Designing a minibinder against a mycothiol-dependent maleylpyruvate isomerase metal-binding domain-containing protein

The target, which may be one domain of the full protein: MVVWPMSSRERAAIWTAVHDERRSLSADLSTIPAEGWAVGSLCAGWDVHDVVAHLIDSAATTRWGFARRMVAARFDFDRDNAVGVERERRMSPAKTLAEFDRVAPWTRTPPAALASRLVEAVVHAEDVRRPLGVRRDYPLGHVLPALTHQLRTSGAMGGGRDRAAGLRLIADDADLSWGGGPEVHGSALALLMAVSGRPVAPGELSGPGARDLAQRVSPTG

The starting binder, 65 residues long: FEAFPLLEEALREARRRGDRSKVKILLNIRRMMRLFEADEDLDEDDAREMDRFFVASLERIRRAR

In silico complex, binder last:
Amino acid sequence: MVVWPMSSRERAAIWTAVHDERRSLSADLSTIPAEGWAVGSLCAGWDVHDVVAHLIDSAATTRWGFARRMVAARFDFDRDNAVGVERERRMSPAKTLAEFDRVAPWTRTPPAALASRLVEAVVHAEDVRRPLGVRRDYPLGHVLPALTHQLRTSGAMGGGRDRAAGLRLIADDADLSWGGGPEVHGSALALLMAVSGRPVAPGELSGPGARDLAQRVSPTG
Amino acid sequence: FEAFPLLEEALREARRRGDRSKVKILLNIRRMMRLFEADEDLDEDDAREMDRFFVASLERIRRAR
């Protein structure tokens, strides 16, 4: 199948969504006390501060900067992410938040399908928000492209296709049905988090496949 | 990318020799190359430059050991 280039209108829509999500997360982070930044995120081994540092690093990385760093990391993606987090983690949450605000409107990206930037913006925001008890009603126009990207992308490439294998995913809040097999019902956001290997709250998924999908989380750190 | 055939050749050689660390590095390079290939905004000049970068990296890895 031939993959057609994304139009400039489609690209602009994704960046608008990414920027909206960055601004929303920044606003939430500005309301939490400093000790909240030390709370463990849904990313094993990273606290809230580390996740925000990763978002800064991702927003500041250029394609050539990525290539240079990968040589230094011996092409180890996890090691490169750790280096980026260490570099962007500031001495204080206030300084880290200020840097996040500075890079929020940027359109720099490491090499990637552009929809993956929206996956990062939504999923990592939830990696922060859920442990802090902060809720956001995400626009479906932000969640659905991210979920679709994850469903089409193999686990080796950072996607959720392998986790969704053998299940029929049905969004309760959107016109989306994917795959075949035992049904899993949930909000588009809950489905996105689950296929991305994150734990979801009890009751967020229902149907005969729900327990199976919920148990397909990433290995705990 | 012209680097893809070179990568696959290097992988076959490393596997034949049982060089597990070289196989791991080469698989990581393959993932990186696929990320650049998936990038809808990479222009042709940058793509050619990245292809040359990957070719050079693969040549260096093949010469190692």

The site combines a hydrophobic surface, including target W64, F66, F75, F77, P111 and M157, with the positive charges of target R11 and R63. The binder lays its second and third helices against that surface, while the acidic loop between them meets the arginines. All structures and changes in binding described here come from computation, not experiment. Each candidate is made from the working design, the best so far, and compared with it.

What does D41E do in the binder's acidic loop? Predicted affinity increases. Aspartate forms a salt bridge with target R11. Glutamate keeps it, adds another with target R63, hydrogen bonds to W15 and rests against R11 and L114. Its extra methylene probably supplies the reach, and D41E enters the working design.

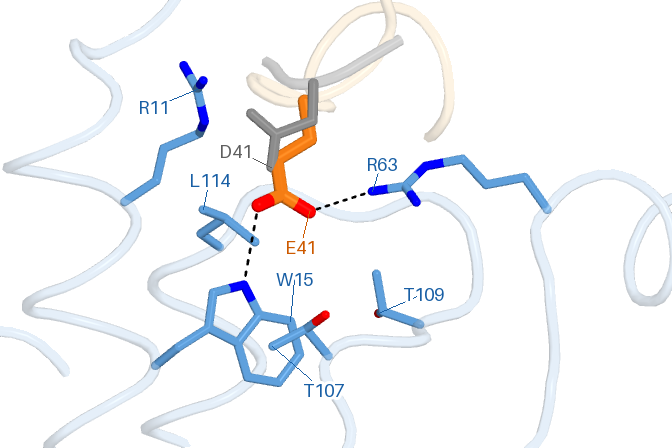
D41E, with the old side chain in gray, the new one in orange, and target residues including R11, W15, R63 and L114 in blue. In every panel, a dashed line is a polar contact in that particular model; the text follows the consensus of the predictions, so the two can differ.

How does R34I, in the second helix, fare? It is predicted to be neutral. Isoleucine touches target M157 just as arginine does, suggesting that this contact needs no charge. The binder keeps R34.

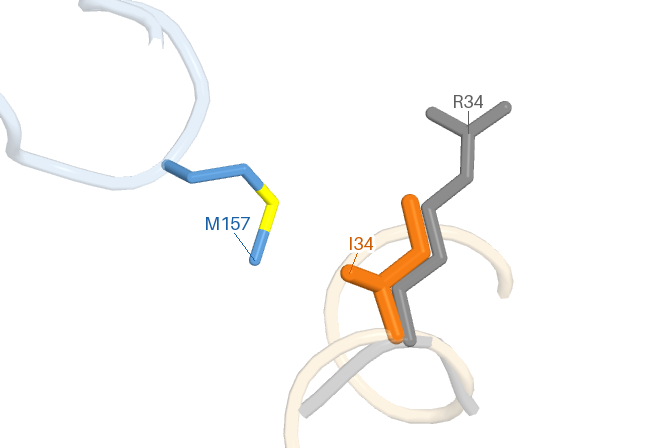
R34I beside target M157.

What about an aromatic ring there, with R34F? Computed binding stays about the same. Phenylalanine also lies against target M157 and finds no new partner, so the mutation is left out.

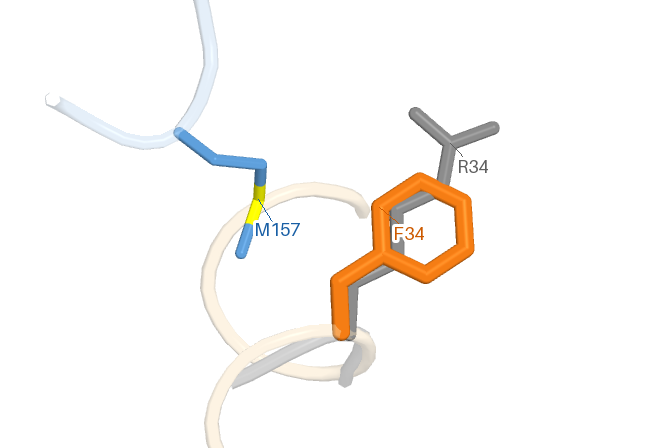
R34F beside target M157.

What follows when N28G removes a side chain from the second helix? Computed binding goes up. Asparagine contacts target F75 and hydrogen bonds to its backbone, whereas glycine only grazes F75 and F77. However, binder K24 gains a salt bridge with target D76, and binder M32 reaches target F77. Removing bulk may let the helix settle against this target loop. N28G is kept.

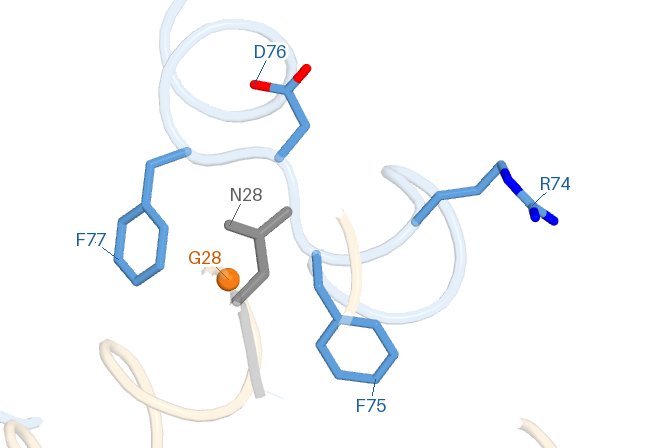
N28G facing target R74, F75, D76 and F77.

How does the pair F36Y+S57Q perform? It is predicted to improve binding. In the second helix, tyrosine retains phenylalanine's contacts with target R63 and P111, touches F66 and hydrogen bonds to the R63 backbone. In the third, glutamine lies against target F75, which serine hardly reaches. Either mutation could be responsible, and both are carried forward.

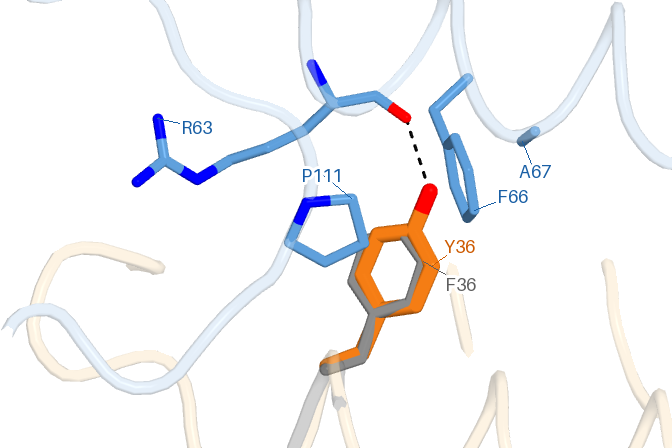
F36Y among target R63, F66, A67 and P111.

What is the effect of R31Y in the second helix? Predicted affinity decreases sharply. Tyrosine meets target F77 and M157 as arginine does, and binder L35 and D39 even gain contacts, so the contacts do not explain the loss. R31 stays.

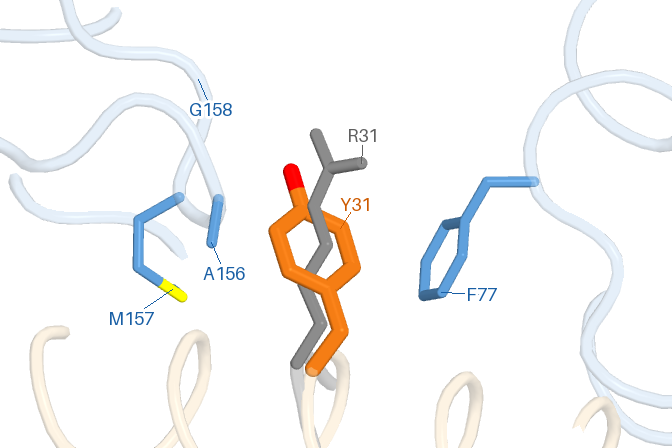
R31Y near target F77, A156, M157 and G158.

And R31K at the same position? Computed binding is essentially unchanged. Lysine preserves the contacts with target F77 and M157, suggesting that another long, flexible, positive side chain can serve here. The working design retains arginine.

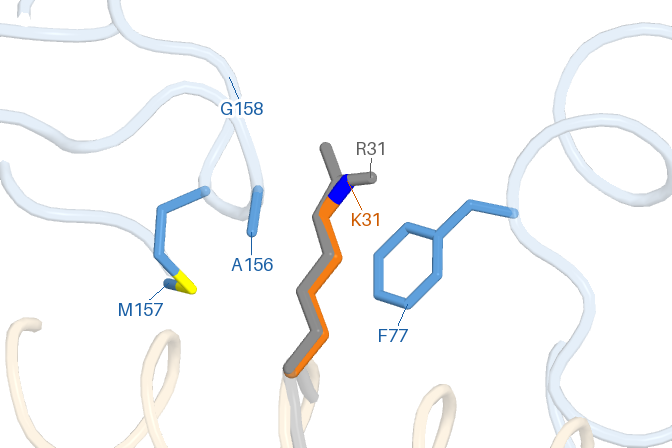
R31K near target F77, A156, M157 and G158.

What happens with G28V+L35M, both in the second helix? This candidate is expected to be a much weaker binder and is dropped. Valine presses on target F75 and F77, while methionine trades leucine's contact with target M157 for F66. The salt bridge from binder K24 to target D76 disappears, and binder M32 and F53 lose target A67 and W64, respectively. Valine may wedge the helix away, though its effect cannot be separated from methionine's.

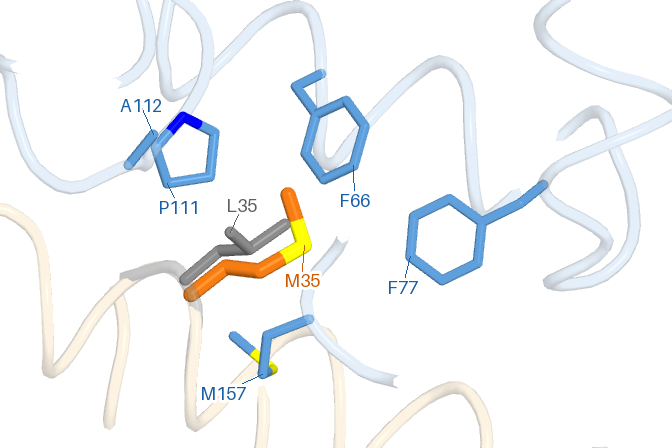
L35M with target F66, F77, P111 and M157.

Where does E40P+E49H lead? Computed binding goes down steeply, and neither mutation is kept. In the loop, binder E40 touches target M6 and A113 and hydrogen bonds to the L114 backbone; proline makes only glancing contact. Neighboring E41 also loses target W15 and L114. In the third helix, histidine still meets target W64, but binder F53 no longer does. Proline may distort the loop, although histidine could contribute to the loss.

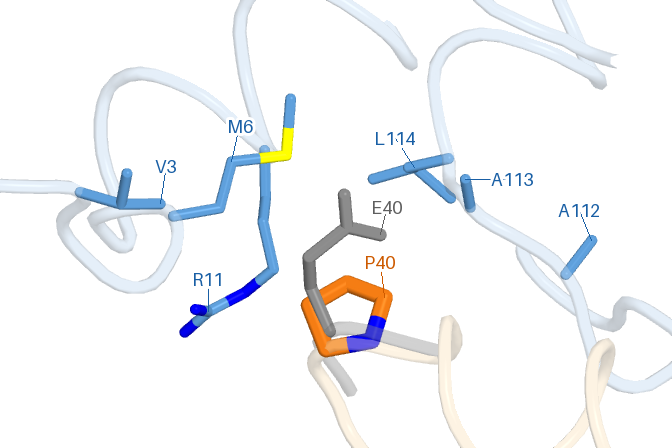
E40P near target M6, A112, A113 and L114.

How does the larger ring system of R31W fare? It is predicted to be strongly deleterious. Tryptophan keeps target F77 but exchanges M157 for F66, and binder L35 loses its contact with F77. Together with the tyrosine and lysine results, this suggests a need for flexibility, positive charge or both. R31 remains.

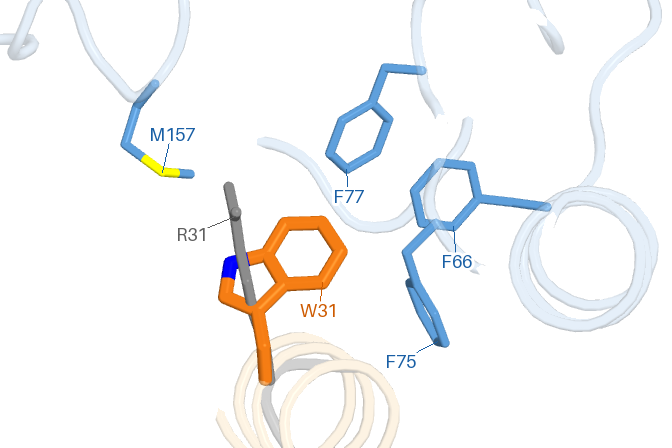
R31W with target F66, F75, F77 and M157, the old binder superimposed on the new pose.

What does I25V+F53Y do? It is predicted to impair binding. Binder position 25 only brushes target R74 and F75 with either residue. In the third helix, tyrosine keeps phenylalanine's contacts with target W64, A67 and V71 and adds a hydrogen bond to the A67 backbone. These contacts offer no clear reason for the decline, and the pair is set aside.

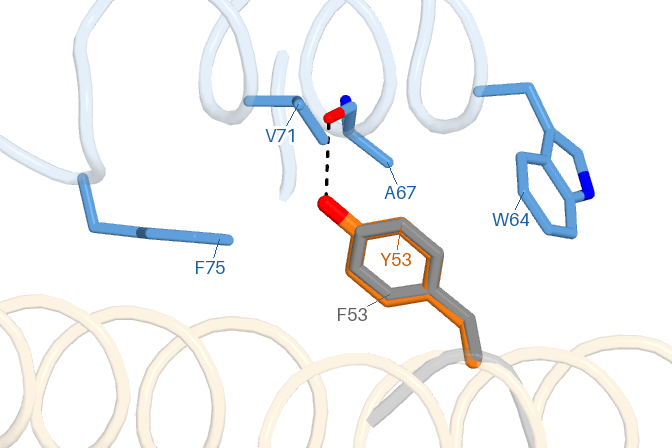
F53Y against target W64, A67, V71 and F75.

What if E41M puts an uncharged side chain in the loop? Predicted affinity decreases. Methionine still touches target R11 but gives up the salt bridge with R63, the hydrogen bond to W15 and the contact with L114. This position appears to need a carboxylate as well as length, so E41 stays.

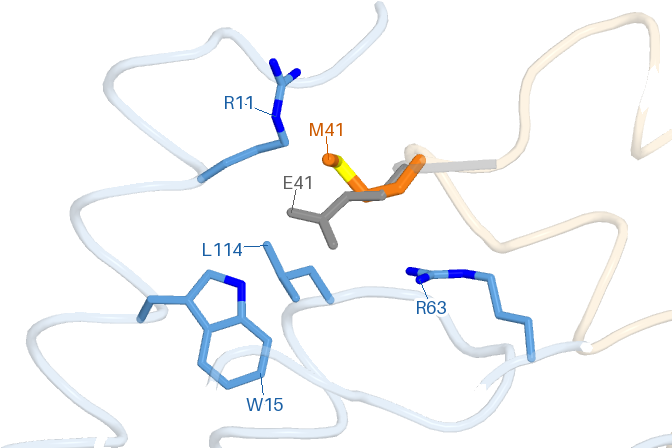
E41M among target R11, W15, R63 and L114.

How does I29M+Y36L, in the second helix, compare? The candidate is expected to be a weaker binder. Methionine contacts target F75 as isoleucine does. Leucine keeps only target P111, losing tyrosine's contacts with R63 and F66 and its backbone hydrogen bond. Binder D39 shifts toward target A112, and binder Q57 loses target F75. Loss of the tyrosine is a plausible cause, but it is not tested alone. Neither mutation is adopted.

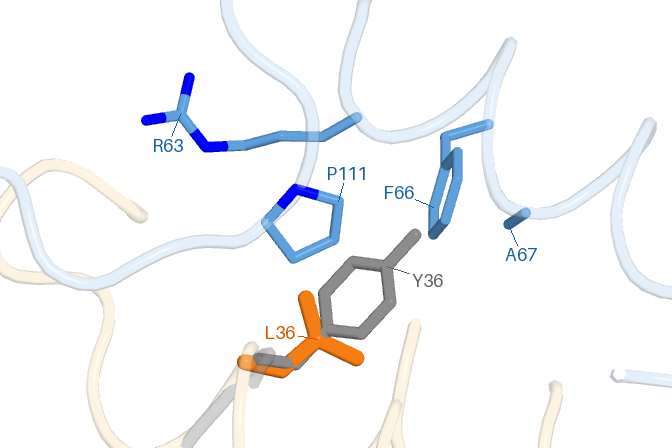
Y36L with target R63, F66, A67 and P111.

What comes of F1M+A38M? The pair is predicted to be beneficial and joins the working design. Binder position 1 has no lasting contact with the target before or after. At the end of the second helix, M38 rests on target A113, as alanine does. Methionine may cover that spot more fully, but the partners are unchanged and neither mutation can take sole credit.

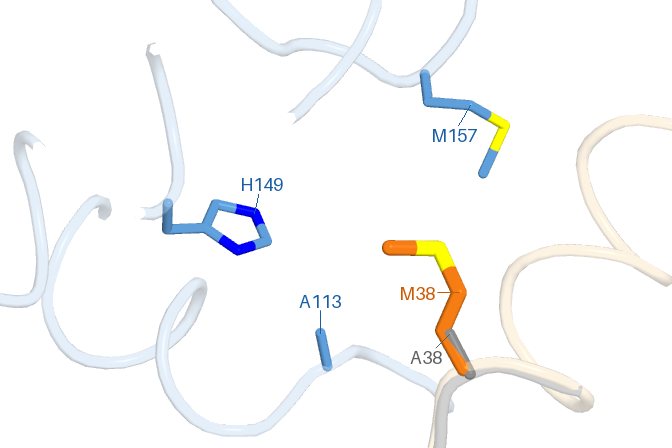
A38M near target A113, H149 and M157.

What is the result of R31S+L35F in the second helix? Computed binding goes down, so the pair is discarded. Serine keeps target F77 but loses M157, while phenylalanine has the same target partners as leucine: F77, P111 and M157. The cost could come from losing arginine's reach or charge, from fitting in the ring, or from both.

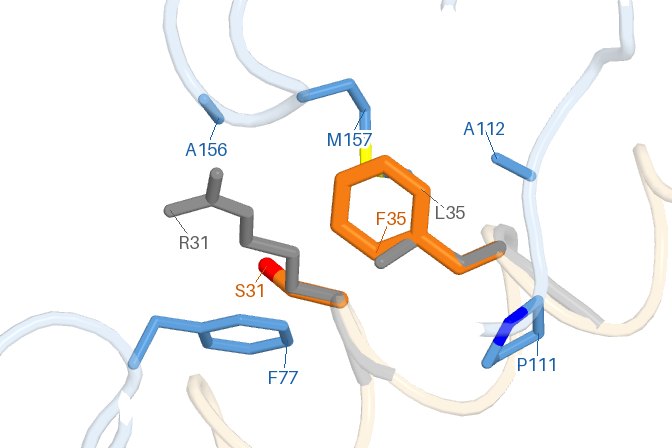
R31S+L35F with target F77, P111, A112, A156 and M157.

The best design overall carries F1M+N28G+F36Y+A38M+D41E+S57Q. Its interface is modelled with confidence, and it is predicted to bind far better than the starting binder.

Its sequence is: MEAFPLLEEALREARRRGDRSKVKILLGIRRMMRLYEMDEELDEDDAREMDRFFVAQLERIRRAR

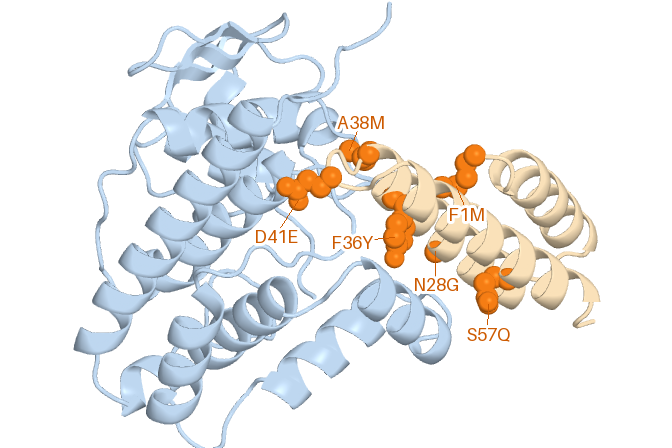
The final complex, with the target in pale blue, the binder in pale orange and the side chains that differ from the start as orange spheres.

Against this target, the predictions favor hydrophobic helical faces joined by an acidic loop. Binder I29, M32 and L35 cover the surface around target F66, F75, F77 and P111, while binder E49, M50 and F53 gather on target W64. In the loop, binder D39 pairs with target R63, binder E40 bonds to the target backbone, and position 41 does better with glutamate than with shorter aspartate or uncharged methionine. Along the second helix, the predictions favor glycine at 28 and arginine or lysine at 31, while 34 accepts arginine, isoleucine or phenylalanine. Binder Y36 with Q57, and M1 with M38, are supported as pairs.

The predictions argue against aromatic rings at binder position 31 and against removing the carboxylate at 41. Valine at 28, proline at 40 and leucine at 36 also look best avoided, though each appears only alongside another mutation. An added hydrogen bond does not guarantee higher predicted affinity, so judge each mutation by what happens across the whole interface.